Designing a minibinder for a MarR family regulator

The target is a MarR family transcriptional regulator from Pseudomonadota, a member of a well-known group of bacterial DNA-binding proteins. The sequence shown may cover just one domain.

Target sequence: MTSTSTFPTVLRELLRTHQAFLAYAATHVHTLDLTLPQYDIIITLGDTPGMTFKKLGEKTLITKGTLTGVISRLEDKGLVQRVASETDGRSQIVRLTATGEALYERTFPEHLVFINRIFNDYSPEDVENLESALLRLHETVTTLRSNGSGKLADETDE

Starting binder sequence: MLSEEEKKEKLEIFKKILFEAFVKEVKKNNPDISPAELKRRFKRLIRIVERYFNRNGGNFSFLLF

Structure prediction before any mutation:
């Protein structure tokens, strides 16, 4: 396999980088006695009044198949709570408890600093170039997916 | 919705907390780092935080995921 007409190696490296990033982030999250999906929920809810399960699933990067289980475990830890939605009595709002909010406030700045170490040897231009390349690739893939499924899924709300 | 003054105050509080965490981390491996070099390194991080904070309507929750 060469750089000719075959599947480009950039996609392989994208997937490898994603896996490496998750493993790195998890090392700090583990010291908090949390799993990465649990912490993802905490930081997504942090500094918000809470949100529905649907909105939470849209904003997190974990798979929807694990969301209910992750929320239940966080409830068992006393870090989140469910309340009935005022606008739709059948939907529930998930929000941080006081203990969960305190944990978010205590840990999130340190977590950002921990993640930032990844870029210690990068110049601002290096980071900007990387981000631009990823955004362009994301737009290309998204556009191609919409064109291929636009005739089949053009009824989406947006 | 936060006013522009409320967003500004919220960001300044977060920046102070973030700076304290940043200094602790950097000094673990470089205890003699000058204040000027600390500020230079922090400027890179805070530029990212400010961009995303403003882009997300005064919310920090989307900085990493």
């Amino acid at each position: 396999m060469t750089s000719t007409s075959t599947f480009p190696t950039v996609l392989r490296e994208l997937l490898r980088t994603h896996q490496a990033f998750l493993a790195y982030a998890a090392t700090h999250v583990h010291t908090l006695d949390l799993t990465l999906p649990q912490y993802d929920i905490i930081i997504t809810l942090g500094d918000t009044p809470g949100m529905t399960f649907k909105k939470l699933g849209e904003k997190t990067l974990i798979t929807k198949g694990t969301l209910t289980g992750v929320i239940s475990r966080l409830e068992d830890k006393g870090l989140v709570q469910r309340v009935a939605s005022e606008t739709d009595g059948r939907s529930q709002i998930v929000r941080l408890t006081a203990t969960g909010e305190a944990l978010y406030e205590r840990t999130f700045p340190e977590h950002l600093v921990f993640i930032n170490r990844i870029f210690n040897d990068y110049s601002p231009e290096d980071v900007e170039n990387l981000e631009s390349a990823l955004l362009r690739l994301h737009e290309t893939v998204t556009t191609l997916r919409s064109n291929g499924s636009g005739k089949l899924a053009d009824e989406t709300d947006e | 919705m936060l006013s522009e003054e409320e967003k500004k105050e919220k960001l300044e509080i977060f920046k102070k907390i973030l700076f304290e965490a940043f200094v602790k981390e950097v000094k673990k491996n470089n205890p003699d780092i000058s204040p000027a070099e600390l500020k230079r390194r922090f400027k890179r991080l805070i530029r990212i935080v400010e961009r995303y904070f403003n882009r997300n309507g005064g919310n920090f929750s989307f900085l990493l995921f």

The site is mostly helical. One stretch of the target, from Y104 to R117, presents nonpolar F108, P109, L112 and V113 among polar and charged neighbors. Another includes D40, I43 and T44 and runs into a loop carrying D47 and T48, with K59 nearby. The 65-residue binder meets this surface with two helices and a C-terminal loop.

Every structure here is a prediction, and every effect on binding is judged from the computed interface, with nothing measured. Each variant is built from, and compared with, the best design so far, called the reference. At the outset, that is the starting binder.

1. What does L45->Y do in the binder's second helix? It is predicted to be severely damaging. In the reference, L45 rests against the target's N116, whereas the variant cannot be placed on the target with any confidence. Tyrosine is longer and more rigid than leucine and ends in a hydroxyl, so it may not fit the space, though without a trustworthy complex that remains an inference. The change is dropped.

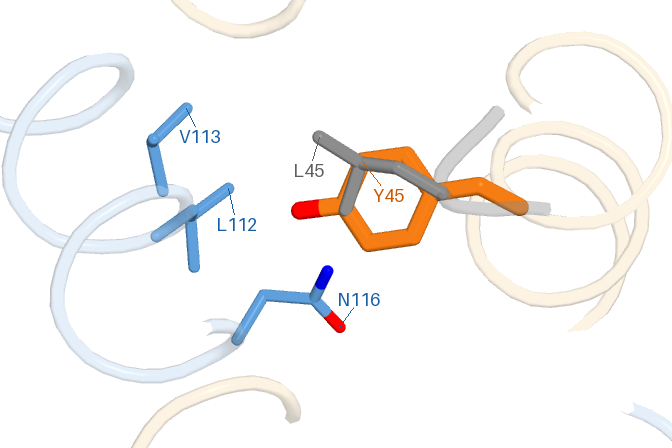
L45->Y near target L112, V113 and N116, with the old side chain in gray, the new one in orange and target residues in blue. In every panel, a dashed line is a polar contact in that particular model; the text goes by what most predictions agree on, which may be fewer bonds.

2. How does I17->N fare in the binder's first helix? This variant scores about level with the reference. Isoleucine lies against the target's P109, and asparagine does the same. The contact evidently does not require a branched hydrocarbon, which suggests a partly exposed position where a polar group is acceptable. With nothing gained, the reference is unchanged.

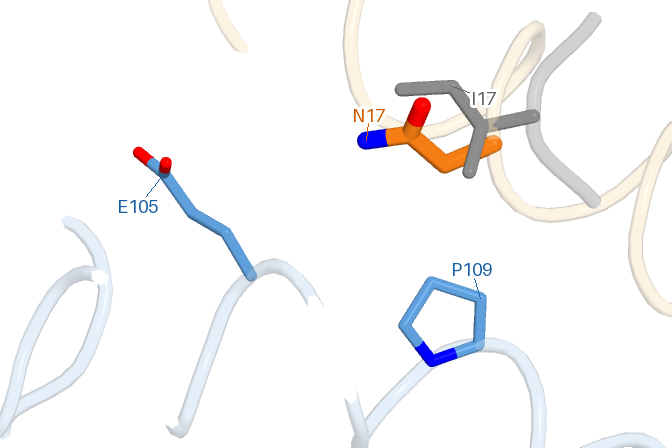
I17->N with target E105 and P109.

3. What follows from E25->L, farther along that helix? The variant is inferior by the score. The binder's E25 touches the target's V113 and R117 and forms a salt bridge with the arginine. Leucine keeps V113 but loses R117 altogether, and a new contact between binder F65 and target L36 does not make up the difference. The charge pair is probably worth more here than extra nonpolar surface, and the glutamate stays.

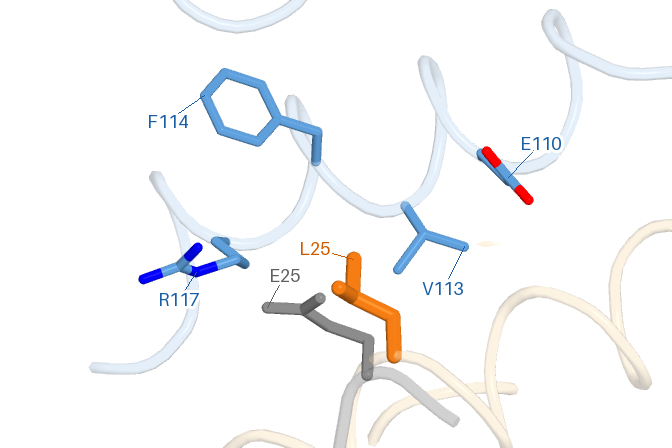
E25->L among target E110, V113, F114 and R117.

4. And R51->N, in the binder's second helix? It scores below the reference. Arginine reaches the target's E131 to make a salt bridge, while the shorter, neutral asparagine has no lasting contact with the target. Binder L64 also comes away from target H111. Either loss could contribute, so the salt bridge is only a plausible explanation. The change is set aside.

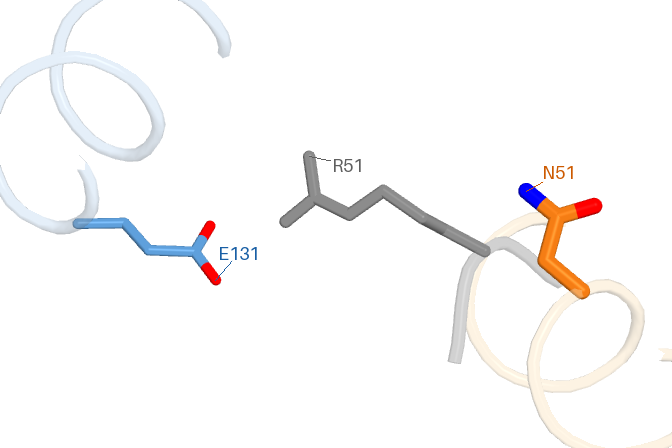
R51->N with target E131.

5. What is the effect of L18->E in the binder's first helix? The prediction is that it is strongly deleterious. L18 sits on the target's P109 and L112, and with glutamate in its place no reliable complex emerges. Pressing a carboxylate onto a nonpolar surface strips away its water and offers no partner in return, which is the likely trouble. Leucine is retained.

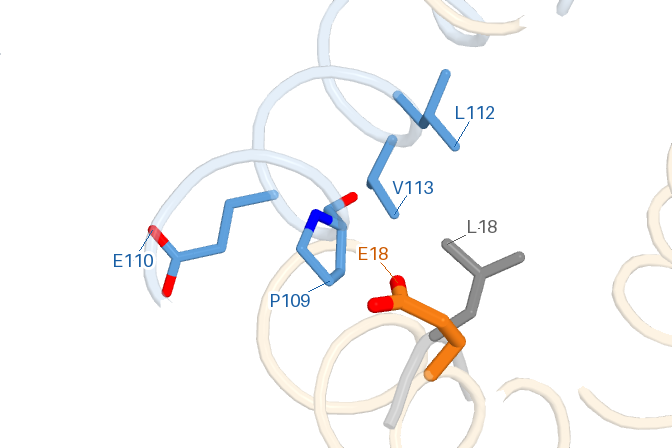
L18->E near target P109, E110, L112 and V113, with the variant laid onto the earlier design's pose.

6. What about L63->K, in the binder's C-terminal loop? This variant scores far below the reference. L63 leans on the target's F108 and L112, and the lysine version has no dependable docked position. Lysine has a hydrocarbon stem, but its charged tip needs water or an acidic partner, and those nonpolar residues supply neither. The loop probably relies on leucine to seat it, and the change is discarded.

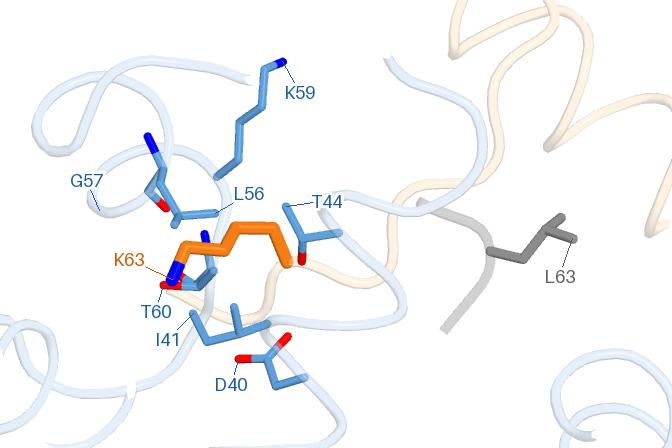
L63->K laid onto the earlier design's pose, with target residues including D40, T44, K59 and T60.

7. Where does R44->M, in the binder's second helix, leave the design? The change is predicted to be neutral. Arginine donates a hydrogen bond to the backbone of the target's Y122, whereas methionine settles against P124. Elsewhere, binder L64 loses touch with target F108. A polar contact is exchanged for a nonpolar one at no clear cost, suggesting that this hydrogen bond is dispensable. The reference keeps its arginine.

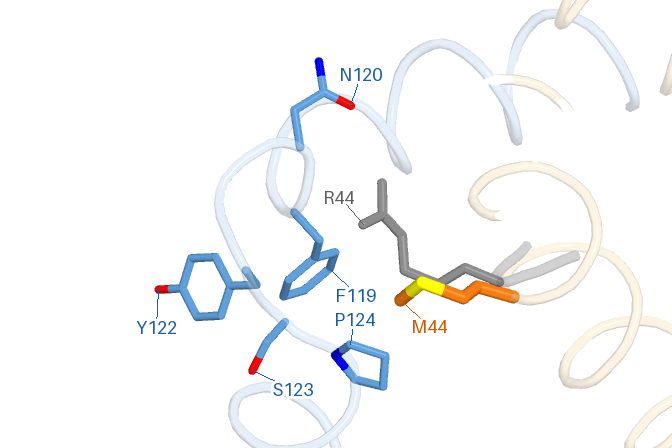
R44->M near target F119, N120, Y122, S123 and P124.

8. What happens with F62->G in the binder's loop? The variant is far superior by the score. Phenylalanine lies against the target's K59, which glycine only grazes. Meanwhile binder N59 gains contact with target T48, and binder F65 with target L36. There are losses too: binder L18 leaves target L112, binder L63 leaves target F108, and the salt bridge from binder R51 to target E131 disappears, so that bridge is not essential in this arrangement. Removing the ring and freeing the backbone may let the loop settle more favorably, though the contacts alone do not explain so large a gain. This variant becomes the reference.

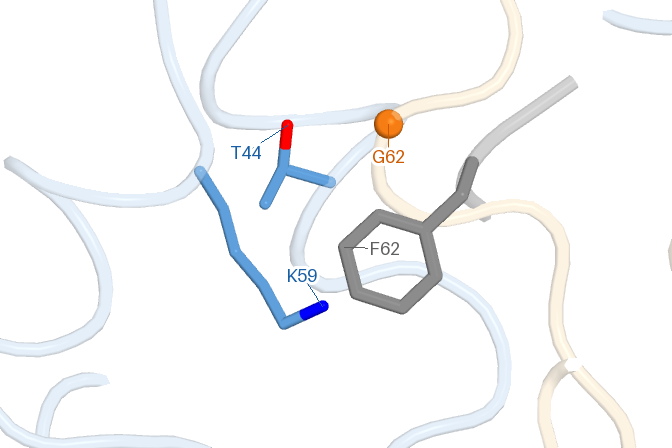
F62->G with target T44 and K59.

9. With G62 in place, what does E25->K do in the binder's first helix? It is predicted to be deleterious. Lysine still touches the target's V113 and R117, but the glutamate's salt bridge gives way to a positive charge close to the positive arginine. Both leucine and lysine lose the bridge and both score lower, which points to the negative charge as the useful feature. E25 remains.

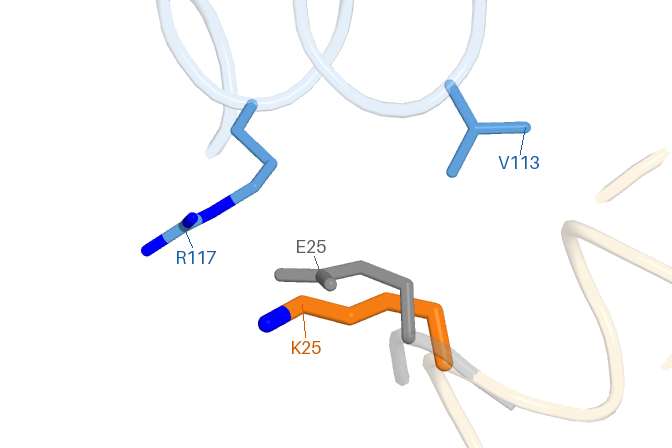
E25->K with target V113 and R117.

10. How does I17->K, in the same helix, compare? It scores above the reference. Lysine lies against the target's P109 just as isoleucine does, so the contacts leave the improvement unexplained. One possibility is that its stem covers the proline while its charge suits the acidic surroundings, including target E105, although no salt bridge appears. That would fit the earlier result with asparagine, which is polar but uncharged and makes little difference. The reference now carries both K17 and G62.

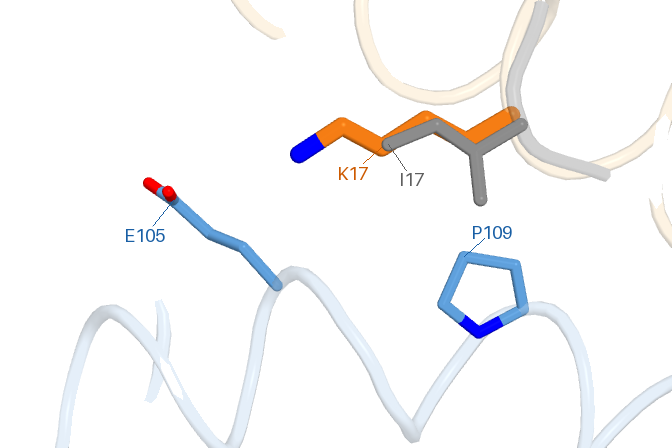
I17->K with target E105 and P109.

11. What comes of I13->K, one helical turn earlier in the binder? The change is predicted to be tolerated, with no clear gain. Isoleucine has no persistent contact with the target, while lysine forms a salt bridge with the target's E105. An exposed charge pair competes with water and restrains flexible side chains, which may be why this one adds so little. The change is not carried forward.

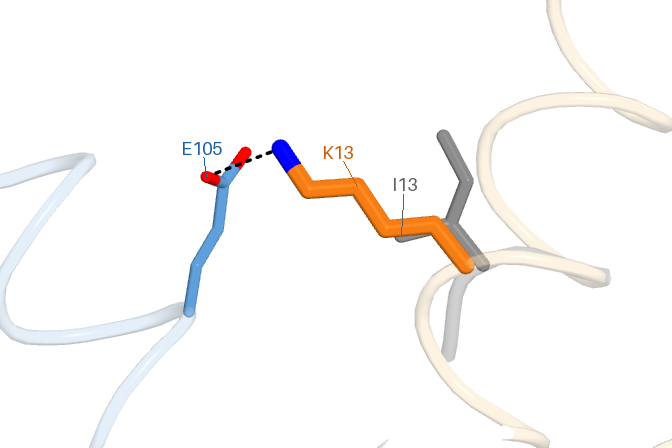
I13->K with target E105.

12. What is the result of N59->H in the binder's loop? By the score, the variant is inferior. Asparagine nestles against the target's D47 and T48, and histidine trades that packing for a hydrogen bond to the backbone of D47. Binder F60 also gains a backbone hydrogen bond to D47, and binder A21 reaches target P109. However, binder S61 loses its packing on target T44, and binder F65 parts from target L22. The larger ring seems to shift the loop at a cost that the new bonds do not repay. N59 is kept.

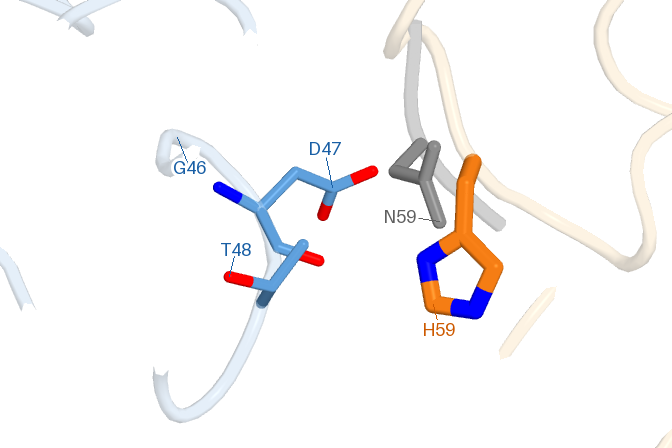
N59->H with target G46, D47 and T48.

13. How does the design respond to N29->K, late in the binder's first helix? It scores much the same as the reference. Neither side chain engages the target consistently, as expected for a position outside the interface. Binder F22 loses its contact with target V113, without an evident penalty. The reference stands.

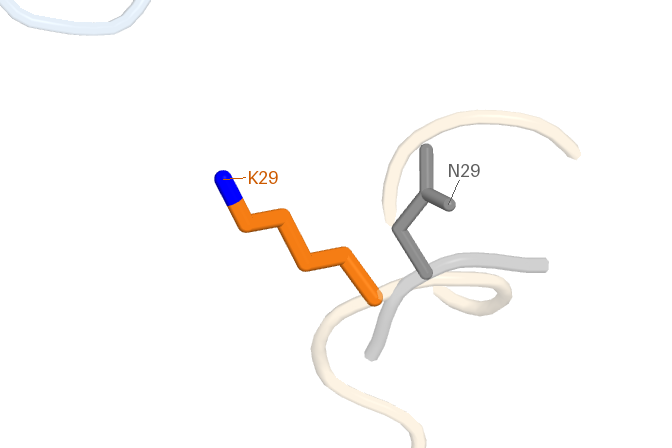
N29->K, with no target residue close enough to be drawn.

14. What does F53->A do in the binder's second helix? This change is predicted to be damaging. Phenylalanine only brushes the target's D47, alanine makes no regular contact, and binder L64 picks up target I43. These small differences do not account for the decline. The ring may instead support the binder's own fold and help position the loop that follows. F53 stays.

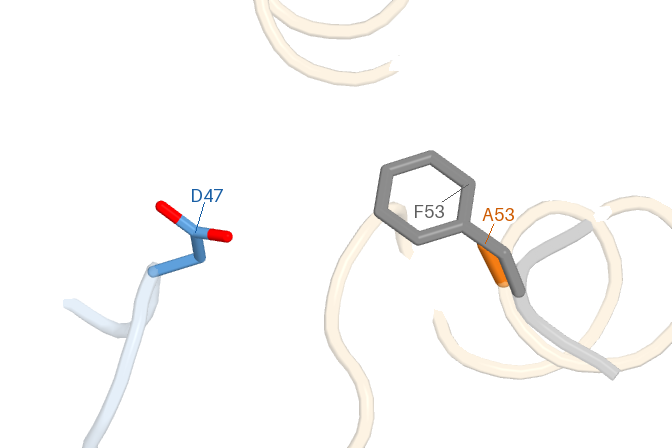
F53->A with target D47.

15. And G58->R, in the binder's loop? The variant falls far below the reference by the score. Glycine lies at the fringe of the target's D47, and arginine finds no stable partner on the target despite that nearby acid. Binder N59 loses both D47 and T48 of the target, and binder F65 loses target L22. Glycine allows tight approaches and backbone angles that other residues resist, so arginine probably distorts the turn and displaces its neighbors. The change is dropped.

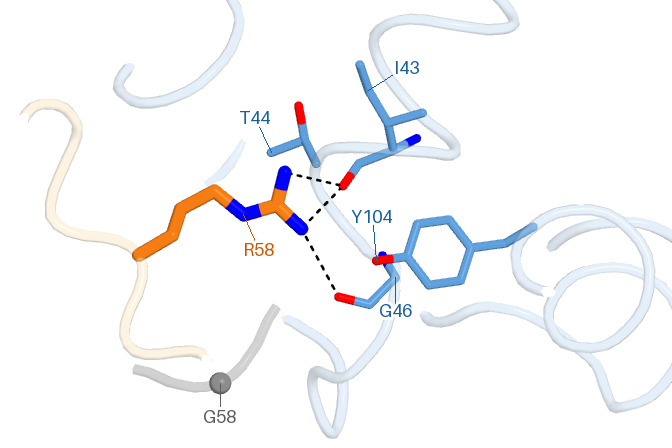
G58->R near target I43, T44, G46 and Y104, with the old binder laid onto the new pose.

16. What is the consequence of S61->D in the same loop? The variant scores below the reference. Serine sits against the target's T44 and hydrogen-bonds to its backbone. Aspartate turns instead to the target's K59, touching it and forming a salt bridge. Binder K10 and A21 gain packing on target D47 and P109 respectively, but binder N59 leaves target D47 and T48, and binder F65 again leaves target L22. The new charge pair appears to draw the loop out of a better arrangement, so serine is retained.

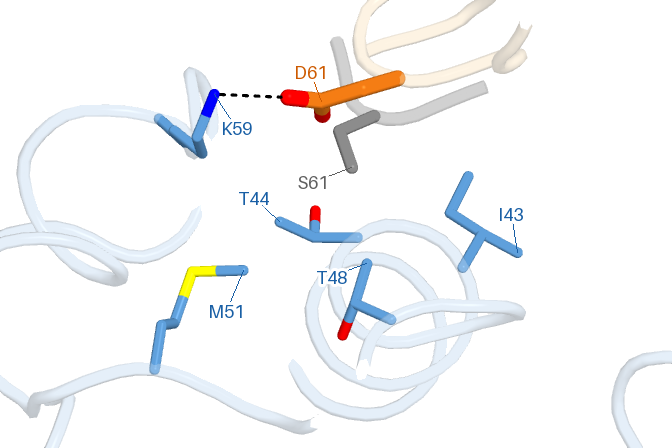
S61->D among target I43, T44, T48, M51 and K59.

The best design overall carries F62->G and I17->K. It is far superior to the starting binder by the score, and its interface is predicted with confidence.

Final binder sequence: MLSEEEKKEKLEIFKKKLFEAFVKEVKKNNPDISPAELKRRFKRLIRIVERYFNRNGGNFSGLLF

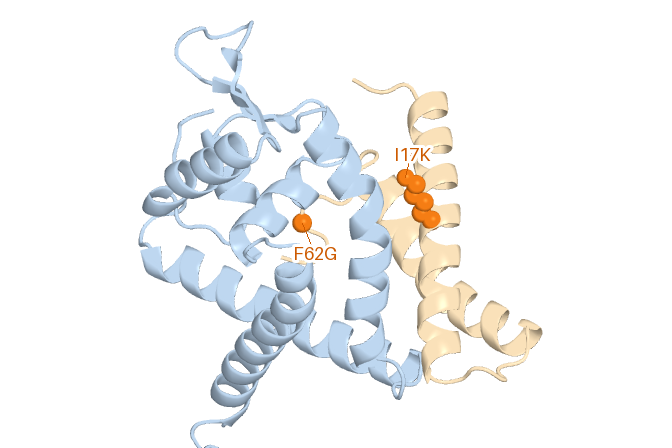
The whole final complex, with the target in pale blue, the binder in pale orange and the side chains changed by I17->K and F62->G as orange spheres.

What, then, does this target want from a binder? The predictions favor nonpolar cover for the target's F108, P109, L112 and V113, supplied by binder F14, L18, F22, F60, L63 and L64. Binder F65 fills a largely nonpolar patch formed by target F21, L22, A25, L36, D40, I43 and L61. Among these binder positions only 18 and 63 are tested, and a charge at either is predicted to be very damaging. Around this core, the predictions favor an acid at binder 25 facing target R117, lysine at 17 beside target P109, and leucine over tyrosine at 45 against target N116. Binder positions 13, 29 and 44 appear more permissive.

In the binder's loop, the predictions favor small residues: glycine at 58 and 62, asparagine at 59 against target D47 and T48, and serine at 61 bonded to the backbone of target T44. They argue against enlarging these residues, against trimming binder F53 to alanine, and against adding a salt bridge or hydrogen bond at the expense of the loop's fit.